Q: A tryptophan sits in a loop of our target, 8-oxo-dGTP diphosphatase from Actinomycetes. How does the starting nanobody meet it?

Target: MTAHHDVAGVPVRGTAVLVGHRLPERRWYPDVWDLPGGHVEPGEDEPAALARELREEVGVVPRGPAPLARLEDGELCLSLRGVRAWDGEPRNLQPHEHDELRCVTAAGLPGLRLAHPACVGVLQRAVAGGG

Starting nanobody: QVQLQESGGGLVQPGGSLRLSCAASGFTFSFFWMSWVRQAPGEGREWVSTILYEDGPPYYADSVKGRFTIARDNVKNTLYLLMDSLKSDDTAVYYCARIYIFSPEPDYWGQGTQVTVSS

Here is the predicted structure of the unmutated complex.
Amino acid sequence: MTAHHDVAGVPVRGTAVLVGHRLPERRWYPDVWDLPGGHVEPGEDEPAALARELREEVGVVPRGPAPLARLEDGELCLSLRGVRAWDGEPRNLQPHEHDELRCVTAAGLPGLRLAHPACVGVLQRAVAGGG
Amino acid sequence: QVQLQESGGGLVQPGGSLRLSCAASGFTFSFFWMSWVRQAPGEGREWVSTILYEDGPPYYADSVKGRFTIARDNVKNTLYLLMDSLKSDDTAVYYCARIYIFSPEPDYWGQGTQVTVSS
Repeated sequence: MTAHHDVAGVPVRGTAVLVGHRLPERRWYPDVWDLPGGHVEPGEDEPAALARELREEVGVVPRGPAPLARLEDGELCLSLRGVRAWDGEPRNLQPHEHDELRCVTAAGLPGLRLAHPACVGVLQRAVAGGG
Repeated sequence: QVQLQESGGGLVQPGGSLRLSCAASGFTFSFFWMSWVRQAPGEGREWVSTILYEDGPPYYADSVKGRFTIARDNVKNTLYLLMDSLKSDDTAVYYCARIYIFSPEPDYWGQGTQVTVSS
């Protein structure tokens, strides 16, 4: 039924979220920032897919990612998971796909062109930490 | 099943205006980024404008900023490009394109509509 089942992580350290600047091969859209993530493969659940994508894209192993937001619409299911702990230091392991990783505070988020539909508000809540 | 059909192209004098439309069907229109991309004879494709969501801000290439306006109508499943102050350099086939957020490029294109700006 679902043509697209995707997961993305919202990695939070302190008051900042880690985002990546997408490096389009040809500019079909404006400069955008996105979250690490990708497709949930057959036989994976969402935490397993997120762990694989974080390891592949940024070289970290998440500990205890938790549901943060979910967008569903017939053919689409995008799960956003908060990631407040991980092993390793983030590195840009997919330089063909992103040219920069950046930690951005809640004040900086409105200045970014975000790719994900779970927009500035969801990320600001994640950074605020429930305070 | 996915269909994108552009219309509204034609021949116009410099300084003139045109309104392009792109009728979409076969998918949930409101969940996709929609773009206009153009291709002049003998050239590569050039991004023109993108609108992320109905309530999202529009974005424009520097070459068209201030002259073109992108809009979408999620009730009619239609994307628009309002082109004012047209110049000969705007002559191209204009394509409507759909972009999925985990795709490195558009995943579906329309057939295109010809815009010709000539005195």

A: That is target W28, surrounded by binder V37, R45, W47, E105, P106 and W109. Elsewhere, the binder's CDR1 loop reaches target D73, CDR2 meets target P30 and P117, and CDR3 reaches target D6. All structures and binding outcomes here are computed rather than measured. Numbering runs sequentially along each chain, not by an antibody scheme.

Q: In the first round, does mutating the binder from Y to Q at position 59 weaken binding?

A: No, predicted binding looks unaffected. This CDR2 residue still touches target P30, and trades contact with target R113 for a hydrogen bond to the target's D31 backbone. A tie is not carried forward, so the start remains the running best.

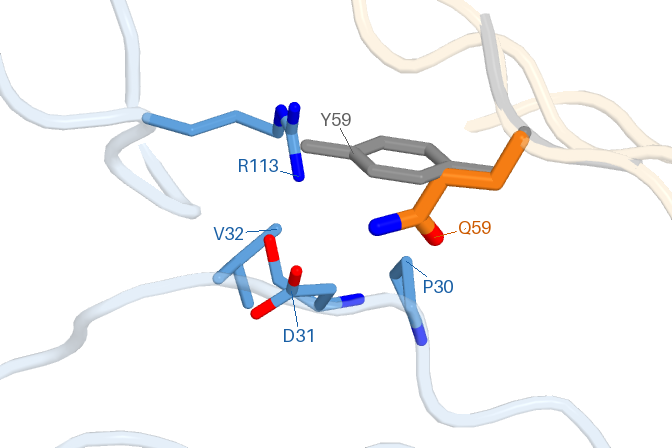
Y to Q at position 59 near target P30, D31 and R113, with the old binder overlaid on the new pose, the old side chain gray, the new orange and the target blue. Dashes in these pictures mark polar contacts in a single prediction; the text counts only contacts that most of the models share.

Q: Does S to R at position 103 compromise binding relative to the running best?

A: No, it is predicted to match it. Like serine, arginine at this CDR3 position only grazes target R22, and its charge finds no steady partner.

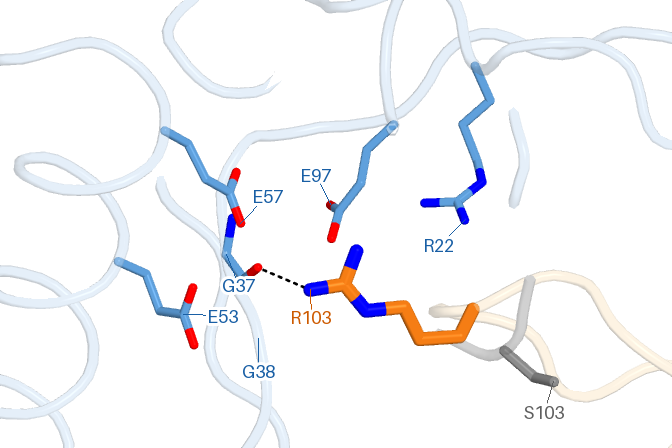
S to R at position 103, with target R22, E53 and E57.

Q: Is Y to V at position 100 predicted to strengthen or weaken binding?

A: Neither; predicted binding stays about the same. In CDR3, valine keeps target H4 but loses target L76 and the hydrogen bond to target D6. New contacts, including a salt bridge from binder R98 to target E75, may compensate.

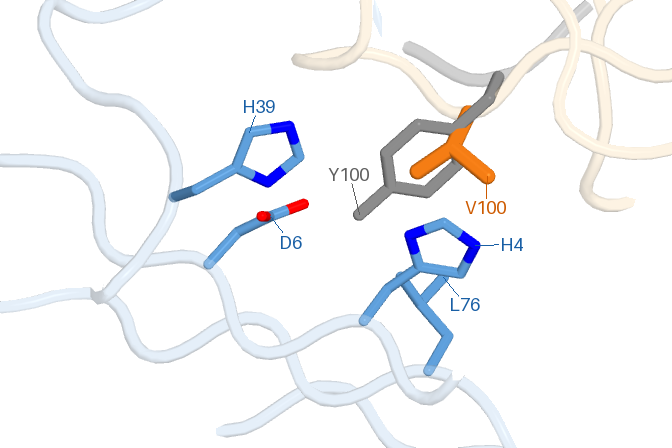
Y to V at position 100, with target H4, D6 and L76.

Q: Does Y to M at position 59 weaken binding?

A: No, modelled binding holds level. Methionine keeps target R113 and lets go of target P30. With glutamine also tolerated, the aromatic ring seems dispensable here.

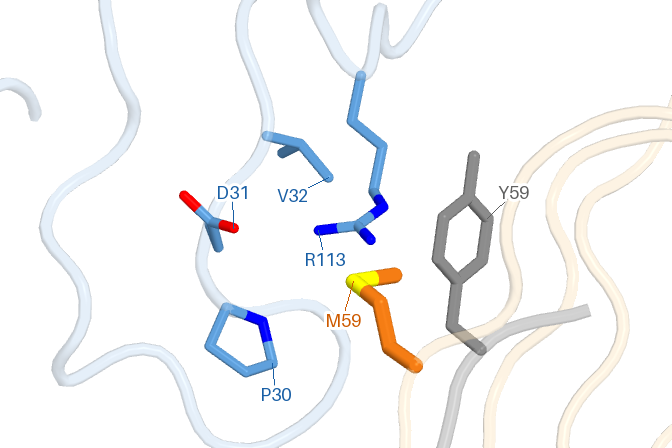
Y to M at position 59, with target P30 and R113.

Q: Does Y to L at position 53 compromise binding?

A: No, the prediction matches the running best. Either side chain rests against target P117 from CDR2, suggesting that a nonpolar surface is enough for that contact.

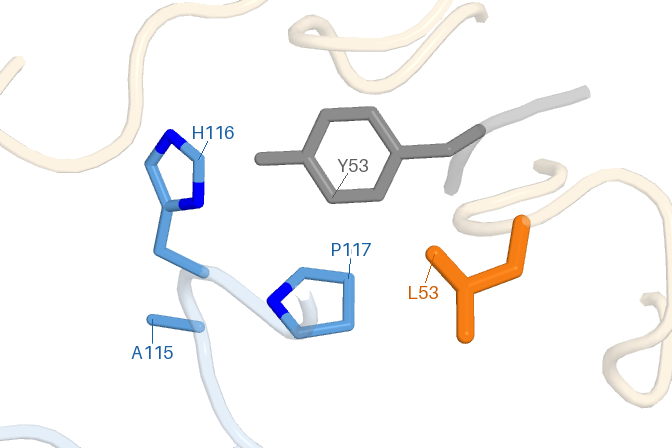
Y to L at position 53, with target H116 and P117.

Q: Should we expect F to Y at position 32 to strengthen or weaken binding?

A: It is predicted to strengthen it. This CDR1 phenylalanine has no stable target contact, whereas tyrosine, with its added hydroxyl, hydrogen-bonds to target E75. Binder R98 also forms a salt bridge to that glutamate, so engaging the acid plausibly explains the gain. Y32 joins the running best.

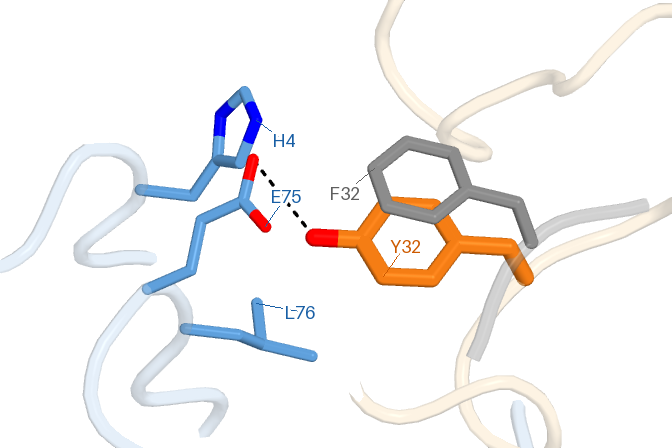
F to Y at position 32, with target E75 and L76.

Q: Together, do P to E at position 57, I to V at position 99 and I to Q at position 101 weaken binding?

A: Yes, they are predicted to, and all are dropped. Beforehand, binder P57 in CDR2 has no lasting contact. In CDR3, I99 lies against target W28 and Y29, while I101 touches target H116 and bonds through its backbone to target R22. The variant cannot be placed reliably, so contacts cannot explain the loss.

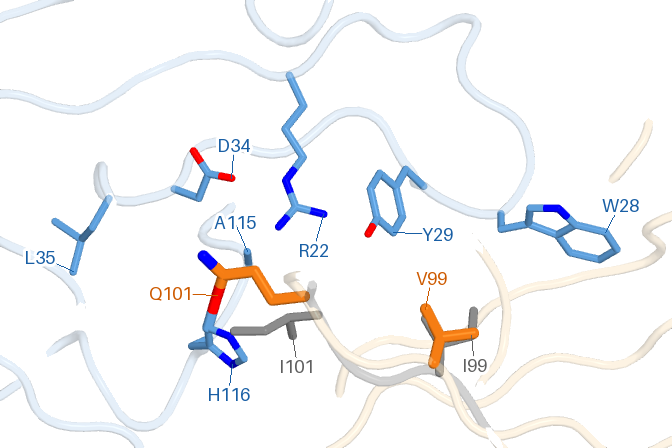
I to Q at position 101 and I to V at position 99, with target R22, W28, Y29 and H116.

Q: Does F to W at position 31 compromise binding relative to the running best?

A: No, it's a predicted improvement, and W31 is kept. The larger CDR1 ring retains target L71, E72, D73 and L76 and also reaches target P117. Covering more nonpolar surface probably helps, even though some hydrogen bonds disappear, including binder Y32's to target E75.

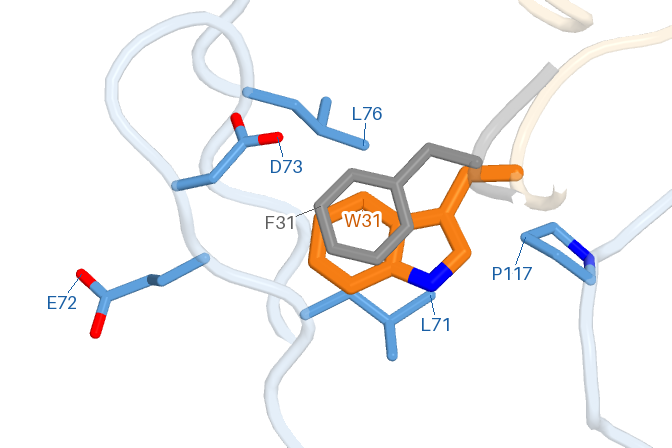
F to W at position 31, with target L71, L76 and P117.

Q: Is a variant with W to G at position 33, T to F at position 50 and L to I at position 52 predicted to bind more or less strongly?

A: Far more strongly, by the prediction, and it becomes the running best. In CDR1, W33 had touched target P30, V32 and A115; G33 instead makes a backbone hydrogen bond to target Y29. In CDR2, T50 only brushed target R27, but F50 lies against target W28, Y29 and P30. Position 52 shifts from target P30 and R113 to target Y29, V32 and P117. Removing one ring may make room for another, though no mutation can be credited alone.

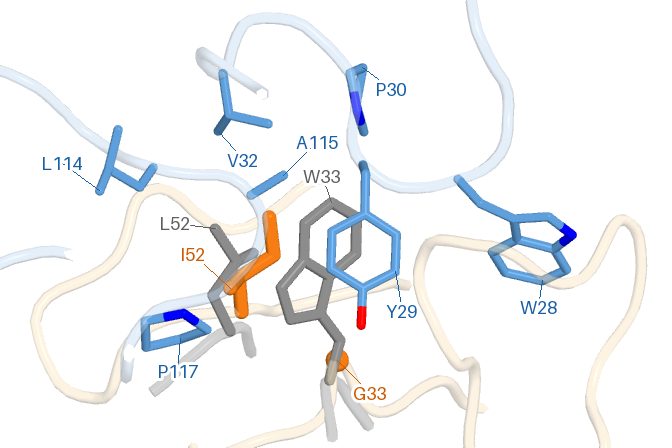
W to G at position 33 and L to I at position 52, with target Y29, V32 and P117.

Q: Do Y to K at position 32, Y to A at position 100 and F to T at position 102 weaken binding?

A: Yes, predicted binding falls sharply, so none is kept. Binder K32 gains a salt bridge to target D73, which tyrosine only skimmed. But binder A100 loses target H4, D6 and L76, and binder T102 hydrogen-bonds to target D6 while losing target G37 and G38. Stripping both CDR3 rings may be the cost, although valine alone at 100 was tolerated earlier.

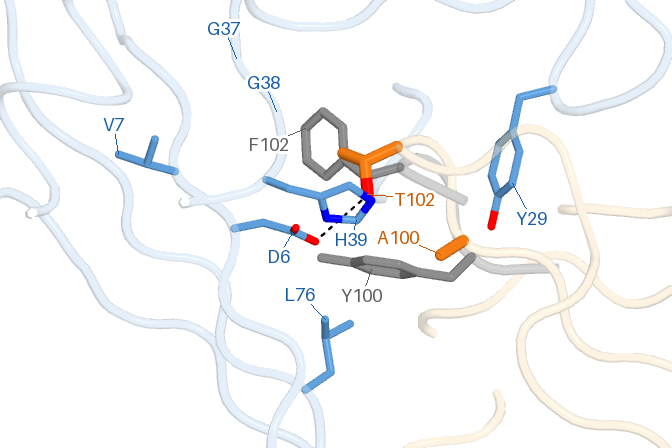
F to T at position 102 and Y to A at position 100, with target D6, G37 and L76.

Q: Does Y to F at position 53 compromise binding?

A: No, it is computed to match the running best, which stays. Phenylalanine keeps target R113, L114 and P117 and adds target V32. The lost hydrogen bond to the target's L114 backbone appears expendable.

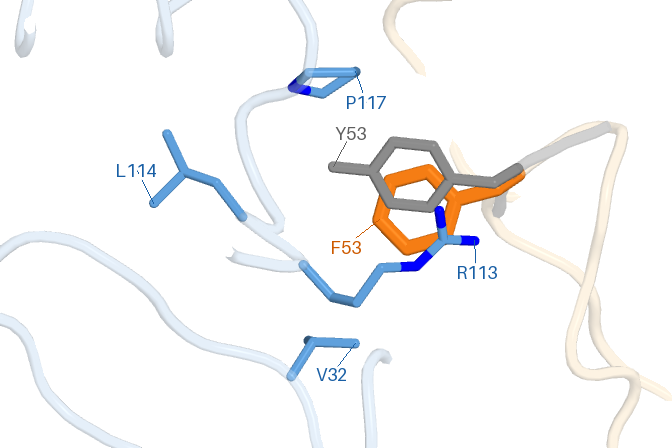
Y to F at position 53, with target V32, R113, L114 and P117.

Q: Do F to P at position 27, S to N at position 103 and Y to F at position 108 strengthen or weaken binding?

A: Neither, in the prediction, so they are set aside. In CDR1, P27 loses a faint contact with target D73. In CDR3, glancing contacts firm up: N103 hydrogen-bonds to target H4 and H39, and F108 settles against target E75. These bring no evident net benefit.

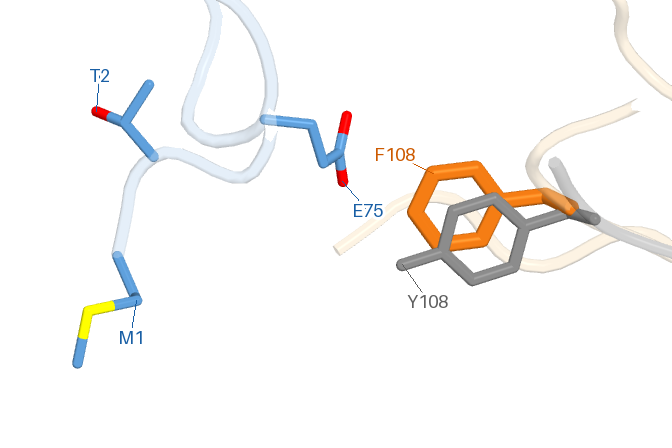
Y to F at position 108, with target M1, T2 and E75.

Q: Does I to H at position 101 weaken binding?

A: No, expected binding is about the same, and isoleucine stays. Histidine keeps target Y29 and A115 and swaps target R22 for H116, apparently an even exchange.

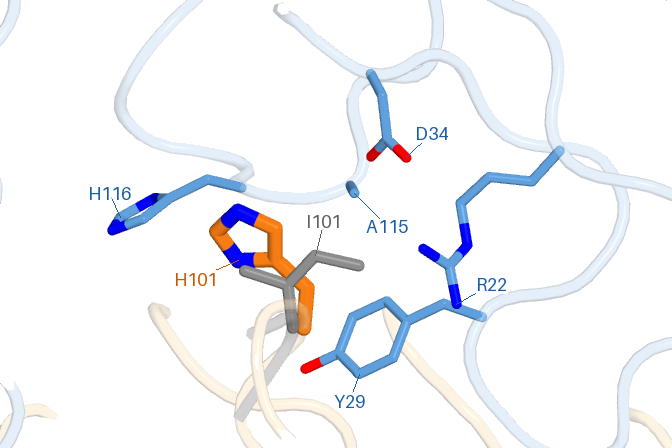
I to H at position 101, with target R22, Y29, A115 and H116.

Q: Does G to M at position 33 compromise binding relative to the running best?

A: Yes, the predicted loss is large, and glycine stays. Methionine touches target Y29, A115 and P117, but the backbone hydrogen bond to target Y29 goes, and binder S35 loses target W28. The start accommodated tryptophan here, so bulk may be a problem particularly alongside binder F50 and I52.

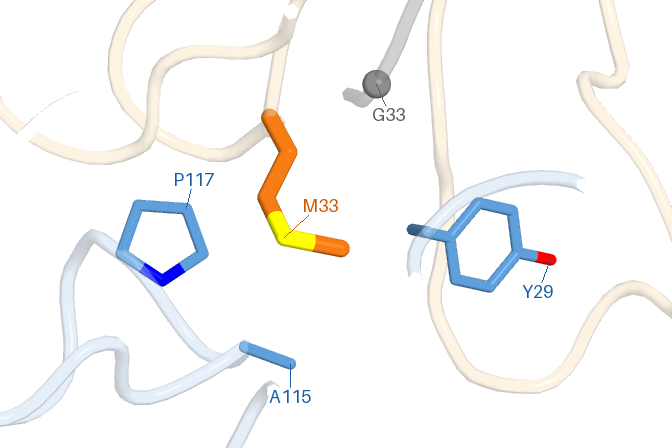
G to M at position 33, with target Y29, A115 and P117.

Q: Are S to E at position 35, Y to R at position 53 and Y to F at position 108 predicted to strengthen or weaken binding?

A: They are predicted to weaken it greatly, and are discarded. In CDR1, E35 trades contact with target W28 for a salt bridge to target R27, and binder W47 and F50 lose that tryptophan too. Binder R53 keeps most of tyrosine's contacts, while binder F108 loses a faint touch on target E75. Disturbed packing around target W28 is a plausible cause, but this round isolates no mutation.

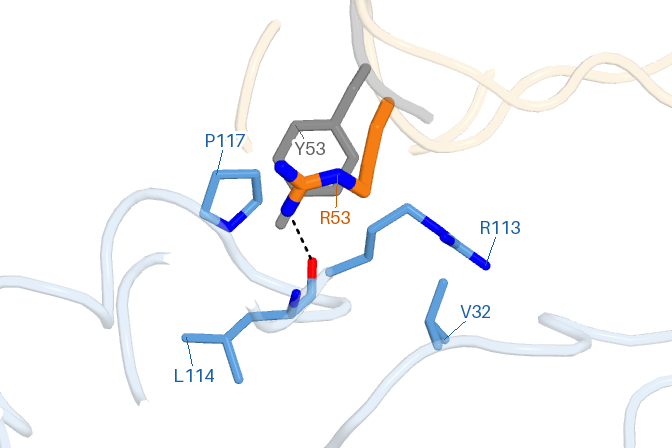
Y to R at position 53, with target R113, L114 and P117.

Q: Which design is best overall?

A: The one from round nine, carrying W31, Y32, G33, F50 and I52. It has a confidently modelled interface and is predicted to bind far better than the start.

Its sequence: QVQLQESGGGLVQPGGSLRLSCAASGFTFSWYGMSWVRQAPGEGREWVSFIIYEDGPPYYADSVKGRFTIARDNVKNTLYLLMDSLKSDDTAVYYCARIYIFSPEPDYWGQGTQVTVSS

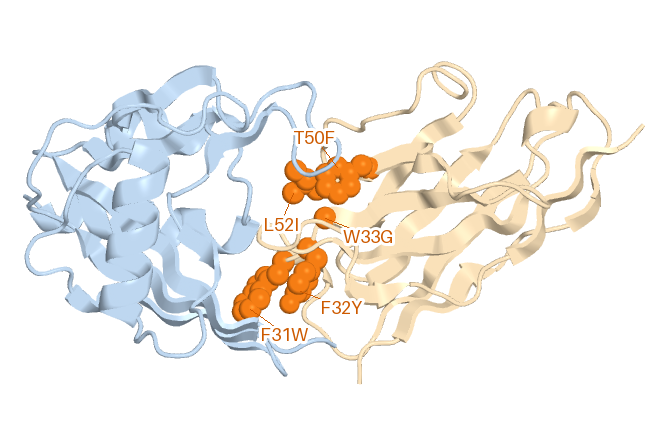
The whole final complex, with the target pale blue, the binder pale orange and side chains that differ from the start as orange spheres.

Q: So what does this target want from a binder?

A: The predictions favor a close fit around the target's W28, Y29 and P30 loop. On the binder, that means glycine at 33 combined with aromatic F50 and branched, nonpolar I52, supported by small S35 and nonpolar W47, I99 and P106. They also favor a large ring at 31 against target L71 and L76, and tyrosine at 32, although its hydrogen bond does not persist. Binder T28 hydrogen-bonds to target D73, while binder Y100 and F102 cover the area around target D6.

Binder positions 53, 59, 101 and 103 tolerate the single mutations tried, with no predicted gain. The predictions argue against adding bulk at 33 alongside F50 and I52. Less certainly, since those mutations come in groups, they discourage removing both CDR3 rings at 100 and 102, or placing a long, charged side chain at 35 next to target W28.